Researcher: The target is a YCII-related domain-containing protein from Ignavibacteriota: MHFIIIARDFKDEKALERRMAARTEHLKNADKLREEGKLVYAAALLNEEGKMAGSIMAVNFDSEAELNETWIKNEPYVLGKVWETVEINKAAPAPVTQDRK

The starting minibinder is: SEEEEEEAELELELLLEAMFEEFRERGLSEEEARRKVRRGRRVFRRAMREASENEGDLEAEFRIMRRFNRQMARVMGMSVSEFAEMKEEVAPAY

Modeller: Every effect on binding and every contact described here comes from structure prediction, not from laboratory testing.

Researcher: The binder's loop residue Glu55 only grazes target Lys28. Is the Glu55Gln mutant a poorer binder than this parent sequence?

Modeller: No, it is predicted to be equivalent. Its placement on the target is uncertain, and the parent sequence stays.

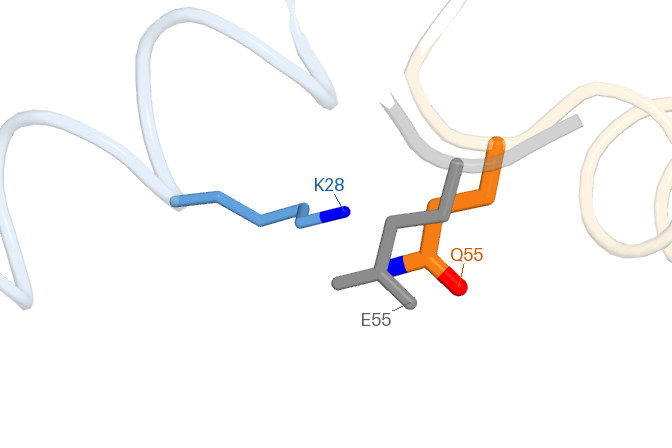
Glu55Gln near target Lys28, with the old side chain gray, the new one orange and target residues blue. The close-ups each come from a single predicted structure, whose polar contacts are dashed; some don't hold up in repeat predictions, and the text doesn't count them.

Researcher: Binder Met65 rests on target Ala21, and Ala91 has a backbone hydrogen bond with target Arg23. How do you rate Met65Leu with Ala91Ser?

Modeller: Most likely harmful to predicted binding. No reliable pose emerges to show which replacement is responsible.

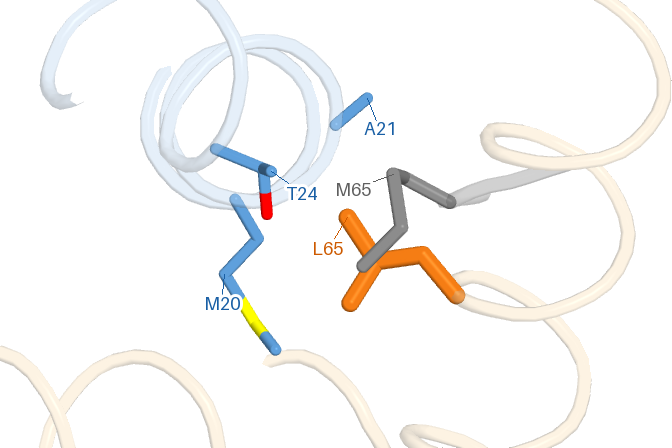
Met65Leu beside target Met20, Ala21 and Thr24.

Researcher: Leu58, in binder helix 3, lies against target Glu25 and Leu79, while Pro92 brushes target Arg23. Would Leu58Phe with Pro92Gln bind better or worse?

Modeller: Worse than the parent sequence, by prediction. The pose is unresolved, so crowding by phenylalanine and a looser loop are only possibilities.

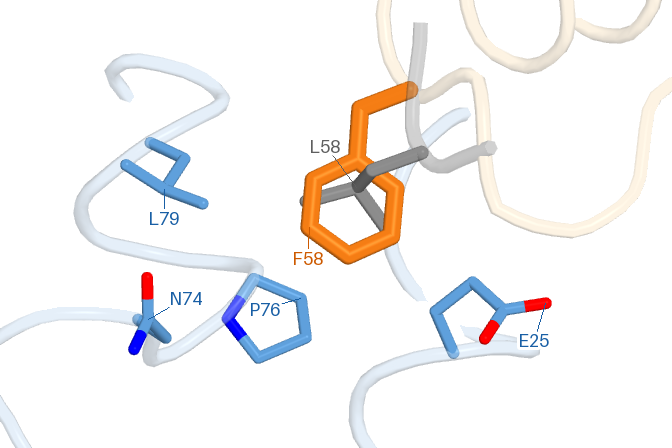
Leu58Phe among target Glu25, Asn74, Pro76 and Leu79.

Researcher: Lys87, in binder helix 4, touches target Met20 near the similarly charged Arg23. Would Lys87Ala bind any differently?

Modeller: No, essentially no differently in the model. Alanine still reaches Met20, so the long side chain seems dispensable. The replacement is not kept.

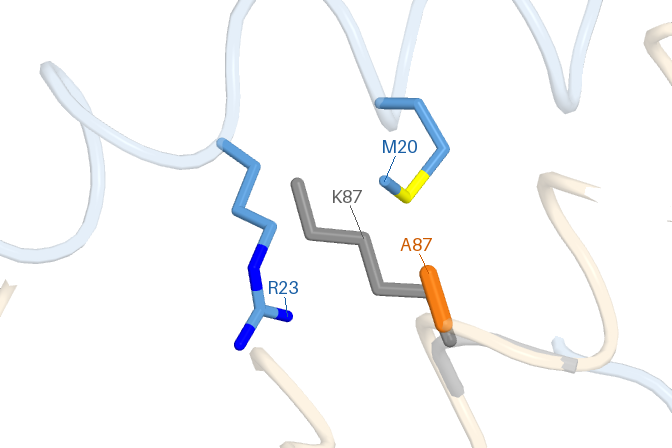
Lys87Ala beside target Met20 and Arg23.

Researcher: Ala93, in the binder's tail, sits against target Arg23 and Leu27. Would Ala93Tyr bind less well?

Modeller: Yes, it is expected to bind less well. It cannot be placed reliably; perhaps the ring is too bulky here.

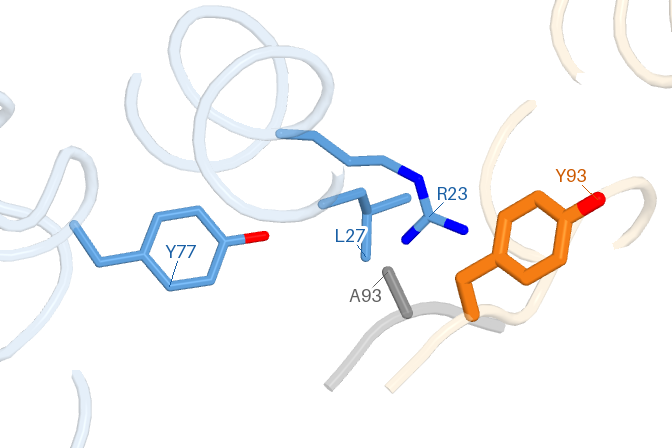
Ala93Tyr with target Arg23, Leu27 and Tyr77.

Researcher: Binder Val80 touches target Glu17. Binder Glu88 contacts target Met20 and Met52 and forms a salt bridge with Arg23. Does Val80Ala with Glu88Lys weaken or strengthen association?

Modeller: It weakens the predicted association, with no dependable pose. Lysine might repel Arg23, but shortening the valine could also matter.

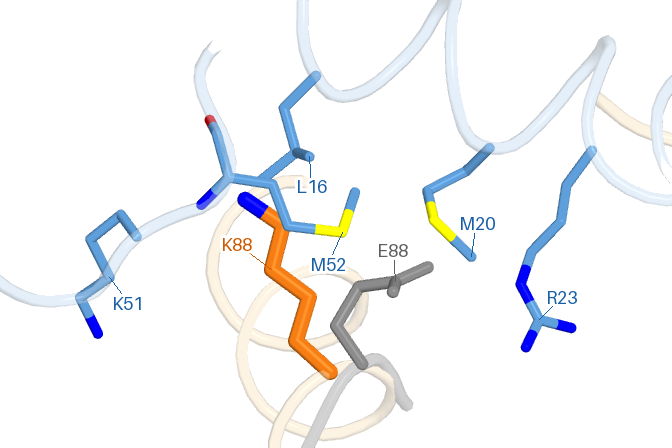
Glu88Lys, overlaid on the parent's pose, with target Met20, Arg23 and Met52.

Researcher: Binder Glu3 has no stable contact, while Glu85 forms a salt bridge with target Lys51. Is the Glu3Tyr, Glu85Met mutant a poorer binder?

Modeller: No, an equivalent one as modelled. Tyr3 finds no steady partner and Met85 leans on Lys51, suggesting the bridge is replaceable. Neither is kept.

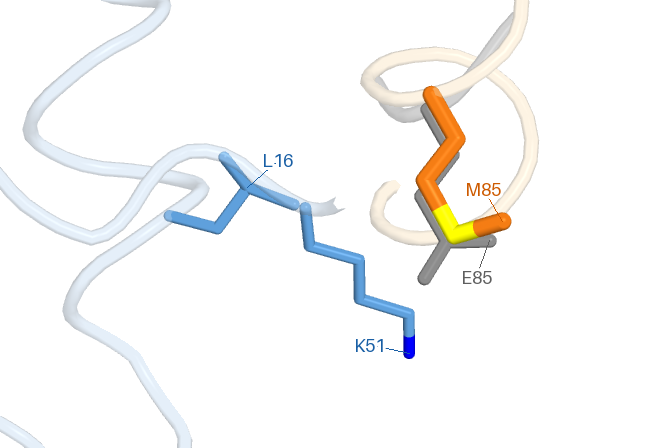
Glu85Met near target Leu16 and Lys51.

Researcher: Glu61, in binder helix 3, presses against target Glu25, another negative charge. How do you rate Glu61Lys?

Modeller: Most likely beneficial, with a large predicted gain. Lysine keeps the packing and forms a salt bridge with Glu25. Turning repulsion into attraction apparently outweighs its proximity to target Lys28. This becomes the parent sequence.

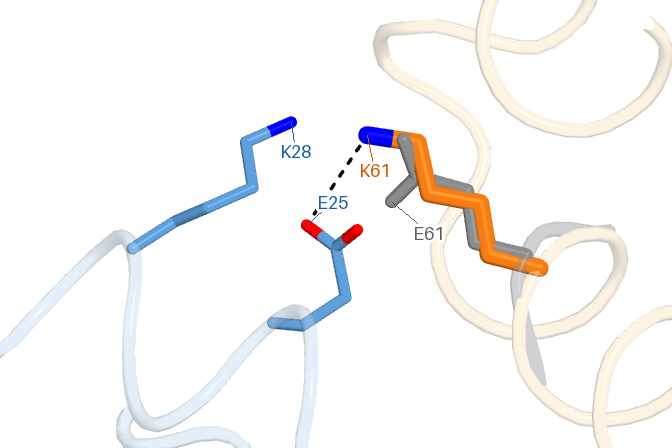
Glu61Lys with target Glu25 and Lys28.

Researcher: Binder Glu85 pairs with target Lys51. The binder's terminal Tyr94 contacts target Leu27, Ala30, Ala42 and Ala43, with backbone hydrogen bonds to His26 and Ser55. Would Glu85Asn with Tyr94Arg bind better or worse?

Modeller: Worse, the prediction says. Asn85 makes little contact. Arg94 bridges to target Asp31 but keeps only Leu27 of its former partners. Lost nonpolar packing may be the cost, though neither replacement is isolated.

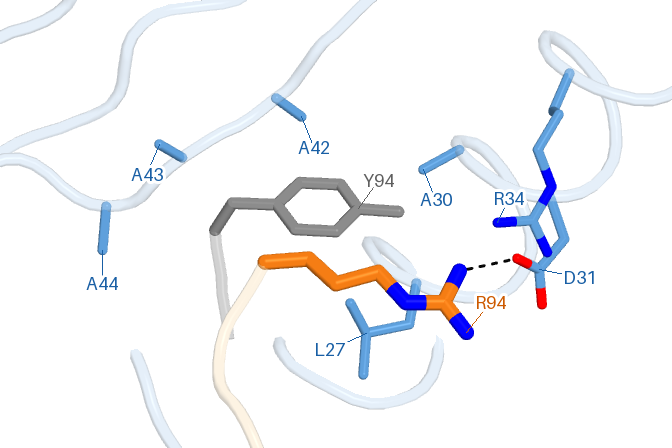
Tyr94Arg among target Leu27, Ala30, Asp31, Ala42 and Ala43.

Researcher: Binder Leu58 meets target Glu25 and Leu79, and Glu88 now touches target Met52 and hydrogen-bonds to its backbone. Would Leu58Phe with Glu88Lys bind any differently?

Modeller: Yes, far more weakly by prediction, with no trustworthy pose. Both replacements appear in earlier unfavorable pairs, but their separate effects remain unknown.

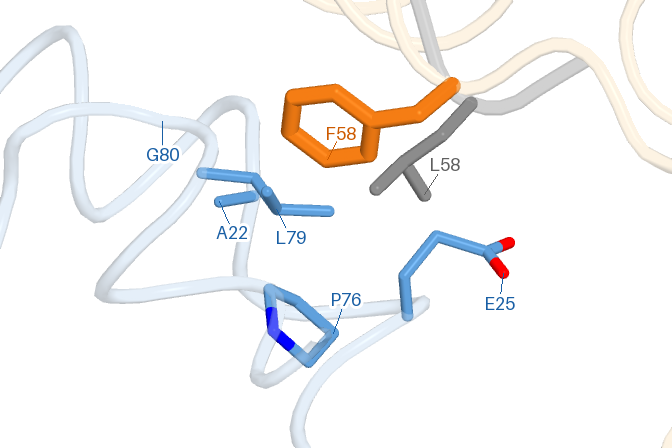
Leu58Phe near target Ala22, Glu25, Pro76 and Leu79.

Researcher: Would Leu58Ser alone, at that same contact with target Glu25 and Leu79, bind less well?

Modeller: Yes, less well as computed. Serine loses Glu25 and scarcely reaches Leu79, so it is probably too small and polar for this patch.

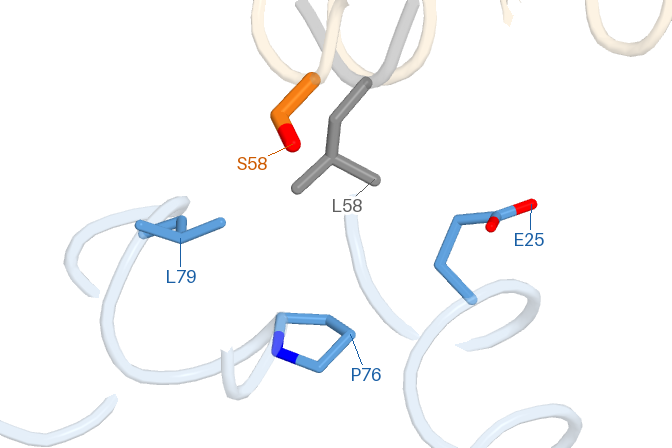
Leu58Ser beside target Glu25, Pro76 and Leu79.

Researcher: Met65, in binder helix 3, contacts target Ala21. Does Met65Ala weaken or strengthen association?

Modeller: Neither, in the model. Alanine still touches Ala21, so methionine's length seems to add little. The parent sequence stays.

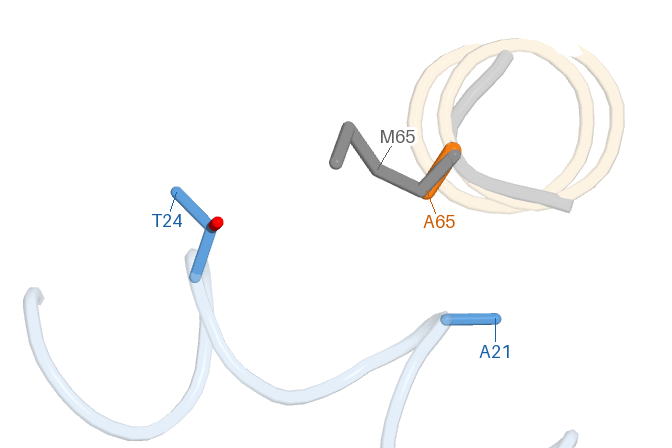
Met65Ala near target Ala21 and Thr24.

Researcher: Binder Glu85 pairs with target Lys51, and Glu88 bonds to target Met52's backbone. Is the Glu85Lys, Glu88Leu mutant a poorer binder?

Modeller: Yes, it is predicted to be poorer. Both new side chains make only glancing contacts. Losing the salt bridge, the hydrogen bond or both could explain it.

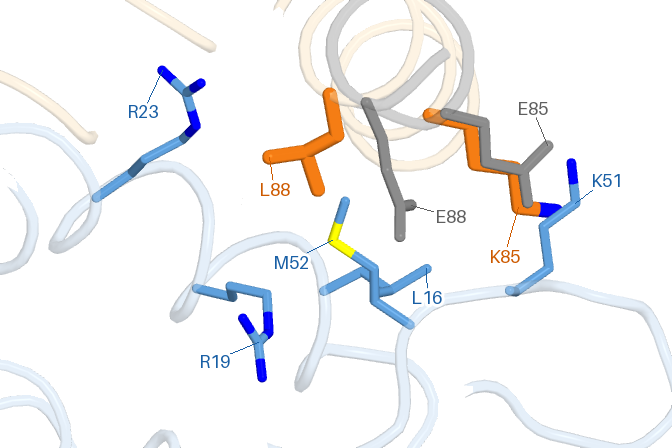
Glu88Leu and Glu85Lys with target Leu16, Arg23, Lys51 and Met52.

Researcher: Glu7, in binder helix 1, lies near the target's negative Asp31, and Tyr94 covers target Leu27, Ala30, Ala42 and Ala43. How do you rate Glu7Arg with Tyr94Met?

Modeller: Most likely beneficial to predicted binding. Arg7 forms a salt bridge with Asp31 and touches Leu27. Flexible Met94 keeps tyrosine's packing partners and adds target His26 and Met57. Either could account for the gain, and both enter the parent sequence.

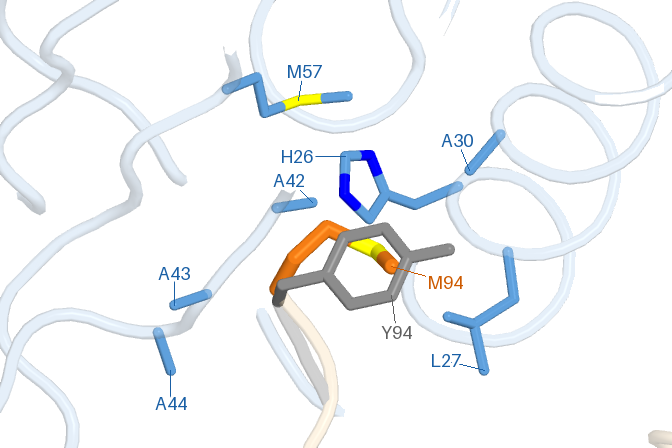
Tyr94Met among target His26, Leu27, Ala30, Ala42, Ala43 and Met57.

Researcher: Binder Glu4 now sits against target Asp31, acid beside acid. Would Glu4Met bind better or worse?

Modeller: Neither; the prediction is about the same. Methionine contacts target Lys28 and Asp31, but binder Arg7 and Lys87 lose some packing, perhaps cancelling any benefit. Glu4 stays.

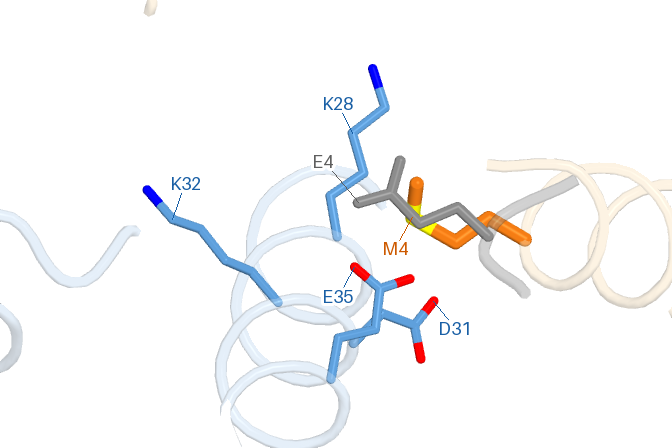
Glu4Met beside target Lys28, Asp31, Lys32 and Glu35.

Researcher: Phe62, in binder helix 3, nestles against target Ala22, Pro76 and Gly80, while Glu85 pairs with target Lys51. Would Phe62Ser with Glu85Asp bind any differently?

Modeller: Yes, much more weakly as modelled, without a reliable pose. Since position 85 tolerates methionine, losing the ring is the likelier cause, though that is unproven.

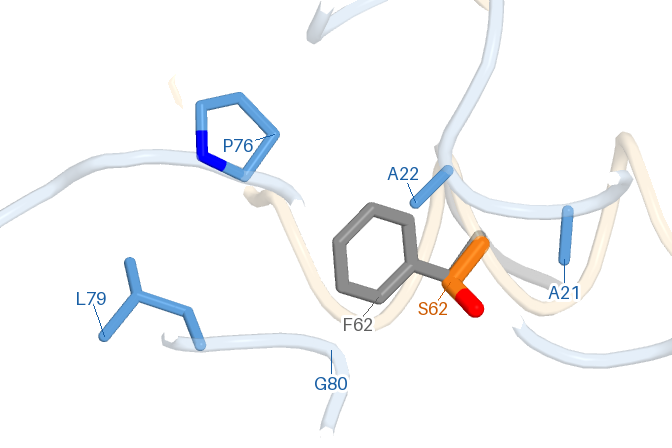
Phe62Ser near target Ala22, Pro76 and Gly80.

Researcher: Binder Ala91 has a backbone hydrogen bond with target Arg23. Met94 covers the target's Leu27 patch, with backbone bonds to target Arg19 and His26. Would Ala91Leu with Met94Phe bind less well?

Modeller: No, it is expected to bind better. Leu91 lies against Arg23. Phe94 has backbone bonds to target Arg19 and Tyr77 but packs only against Leu27. With gains and losses elsewhere too, the contacts don't clearly explain the improvement. Both replacements carry forward.

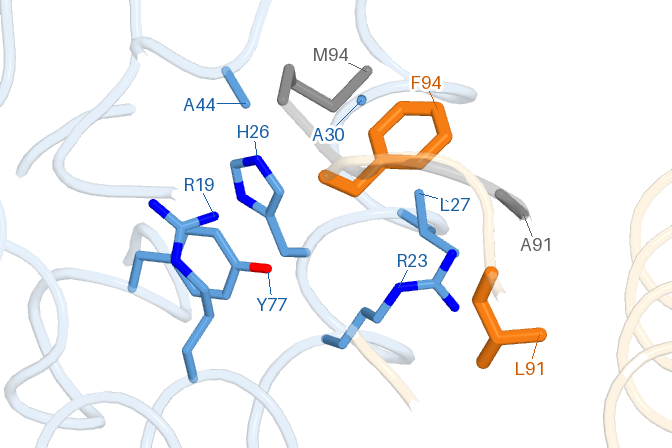
Met94Phe and Ala91Leu with target Arg19, Arg23, Leu27 and Tyr77.

Researcher: Binder Ala93 now just skims target Ala44 and Met52. Does Ala93Pro weaken or strengthen association?

Modeller: It strengthens the predicted association. Proline settles against Met52, and binder Phe94 gains target Ala43 and Met57. The compact ring may stiffen the tail without tyrosine's bulk. It is kept.

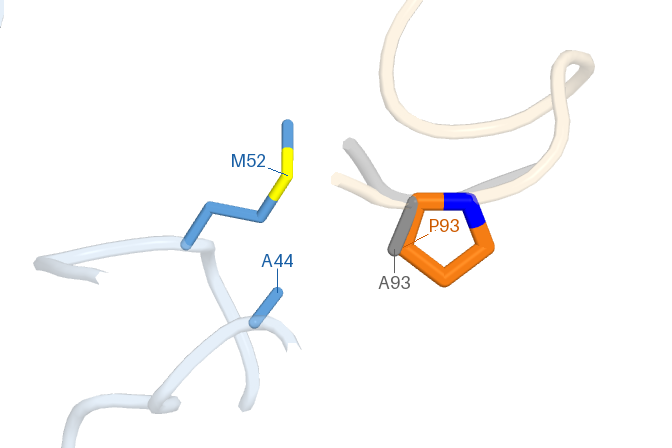
Ala93Pro beside target Ala44 and Met52.

Researcher: Which design is best overall?

Modeller: The one carrying Glu7Arg, Glu61Lys, Ala91Leu, Ala93Pro and Tyr94Phe, which has a confidently modelled interface and is predicted to bind far better than the start: SEEEEERAELELELLLEAMFEEFRERGLSEEEARRKVRRGRRVFRRAMREASENEGDLEAKFRIMRRFNRQMARVMGMSVSEFAEMKEEVLPPF

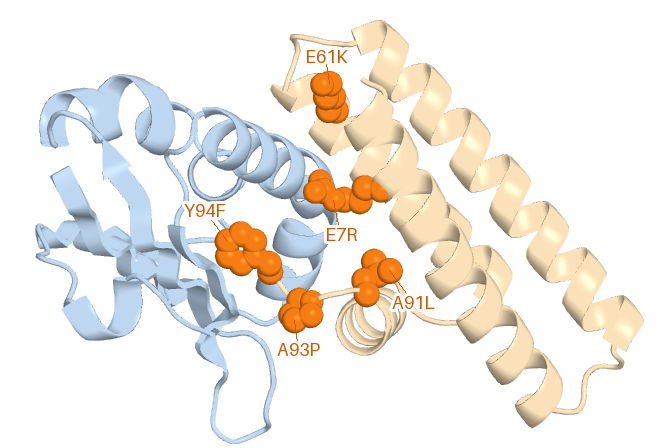
The final complex, with the target pale blue, the binder pale orange and changed side chains as orange spheres.

Researcher: What does this target want from a binder?

Modeller: The predictions favor positive side chains facing the target's acids: most clearly lysine at binder position 61 opposite Glu25, and possibly arginine at 7 opposite Asp31. They favor leucine at 58 and probably phenylalanine at 62, covering the surface around target Pro76 and Leu79. In the tail, they favor proline at 93 and, judging from paired replacements, leucine at 91 and a large nonpolar residue at 94. Glutamate at 88, bonding to target Met52's backbone, looks worth keeping, while 65 and 87 tolerate alanine.

They disfavor an acid at 61, serine at 58 and tyrosine at 93. Less certainly, since these appear only in pairs, they argue against phenylalanine at 58, serine at 62, lysine or leucine at 88, and arginine at 94.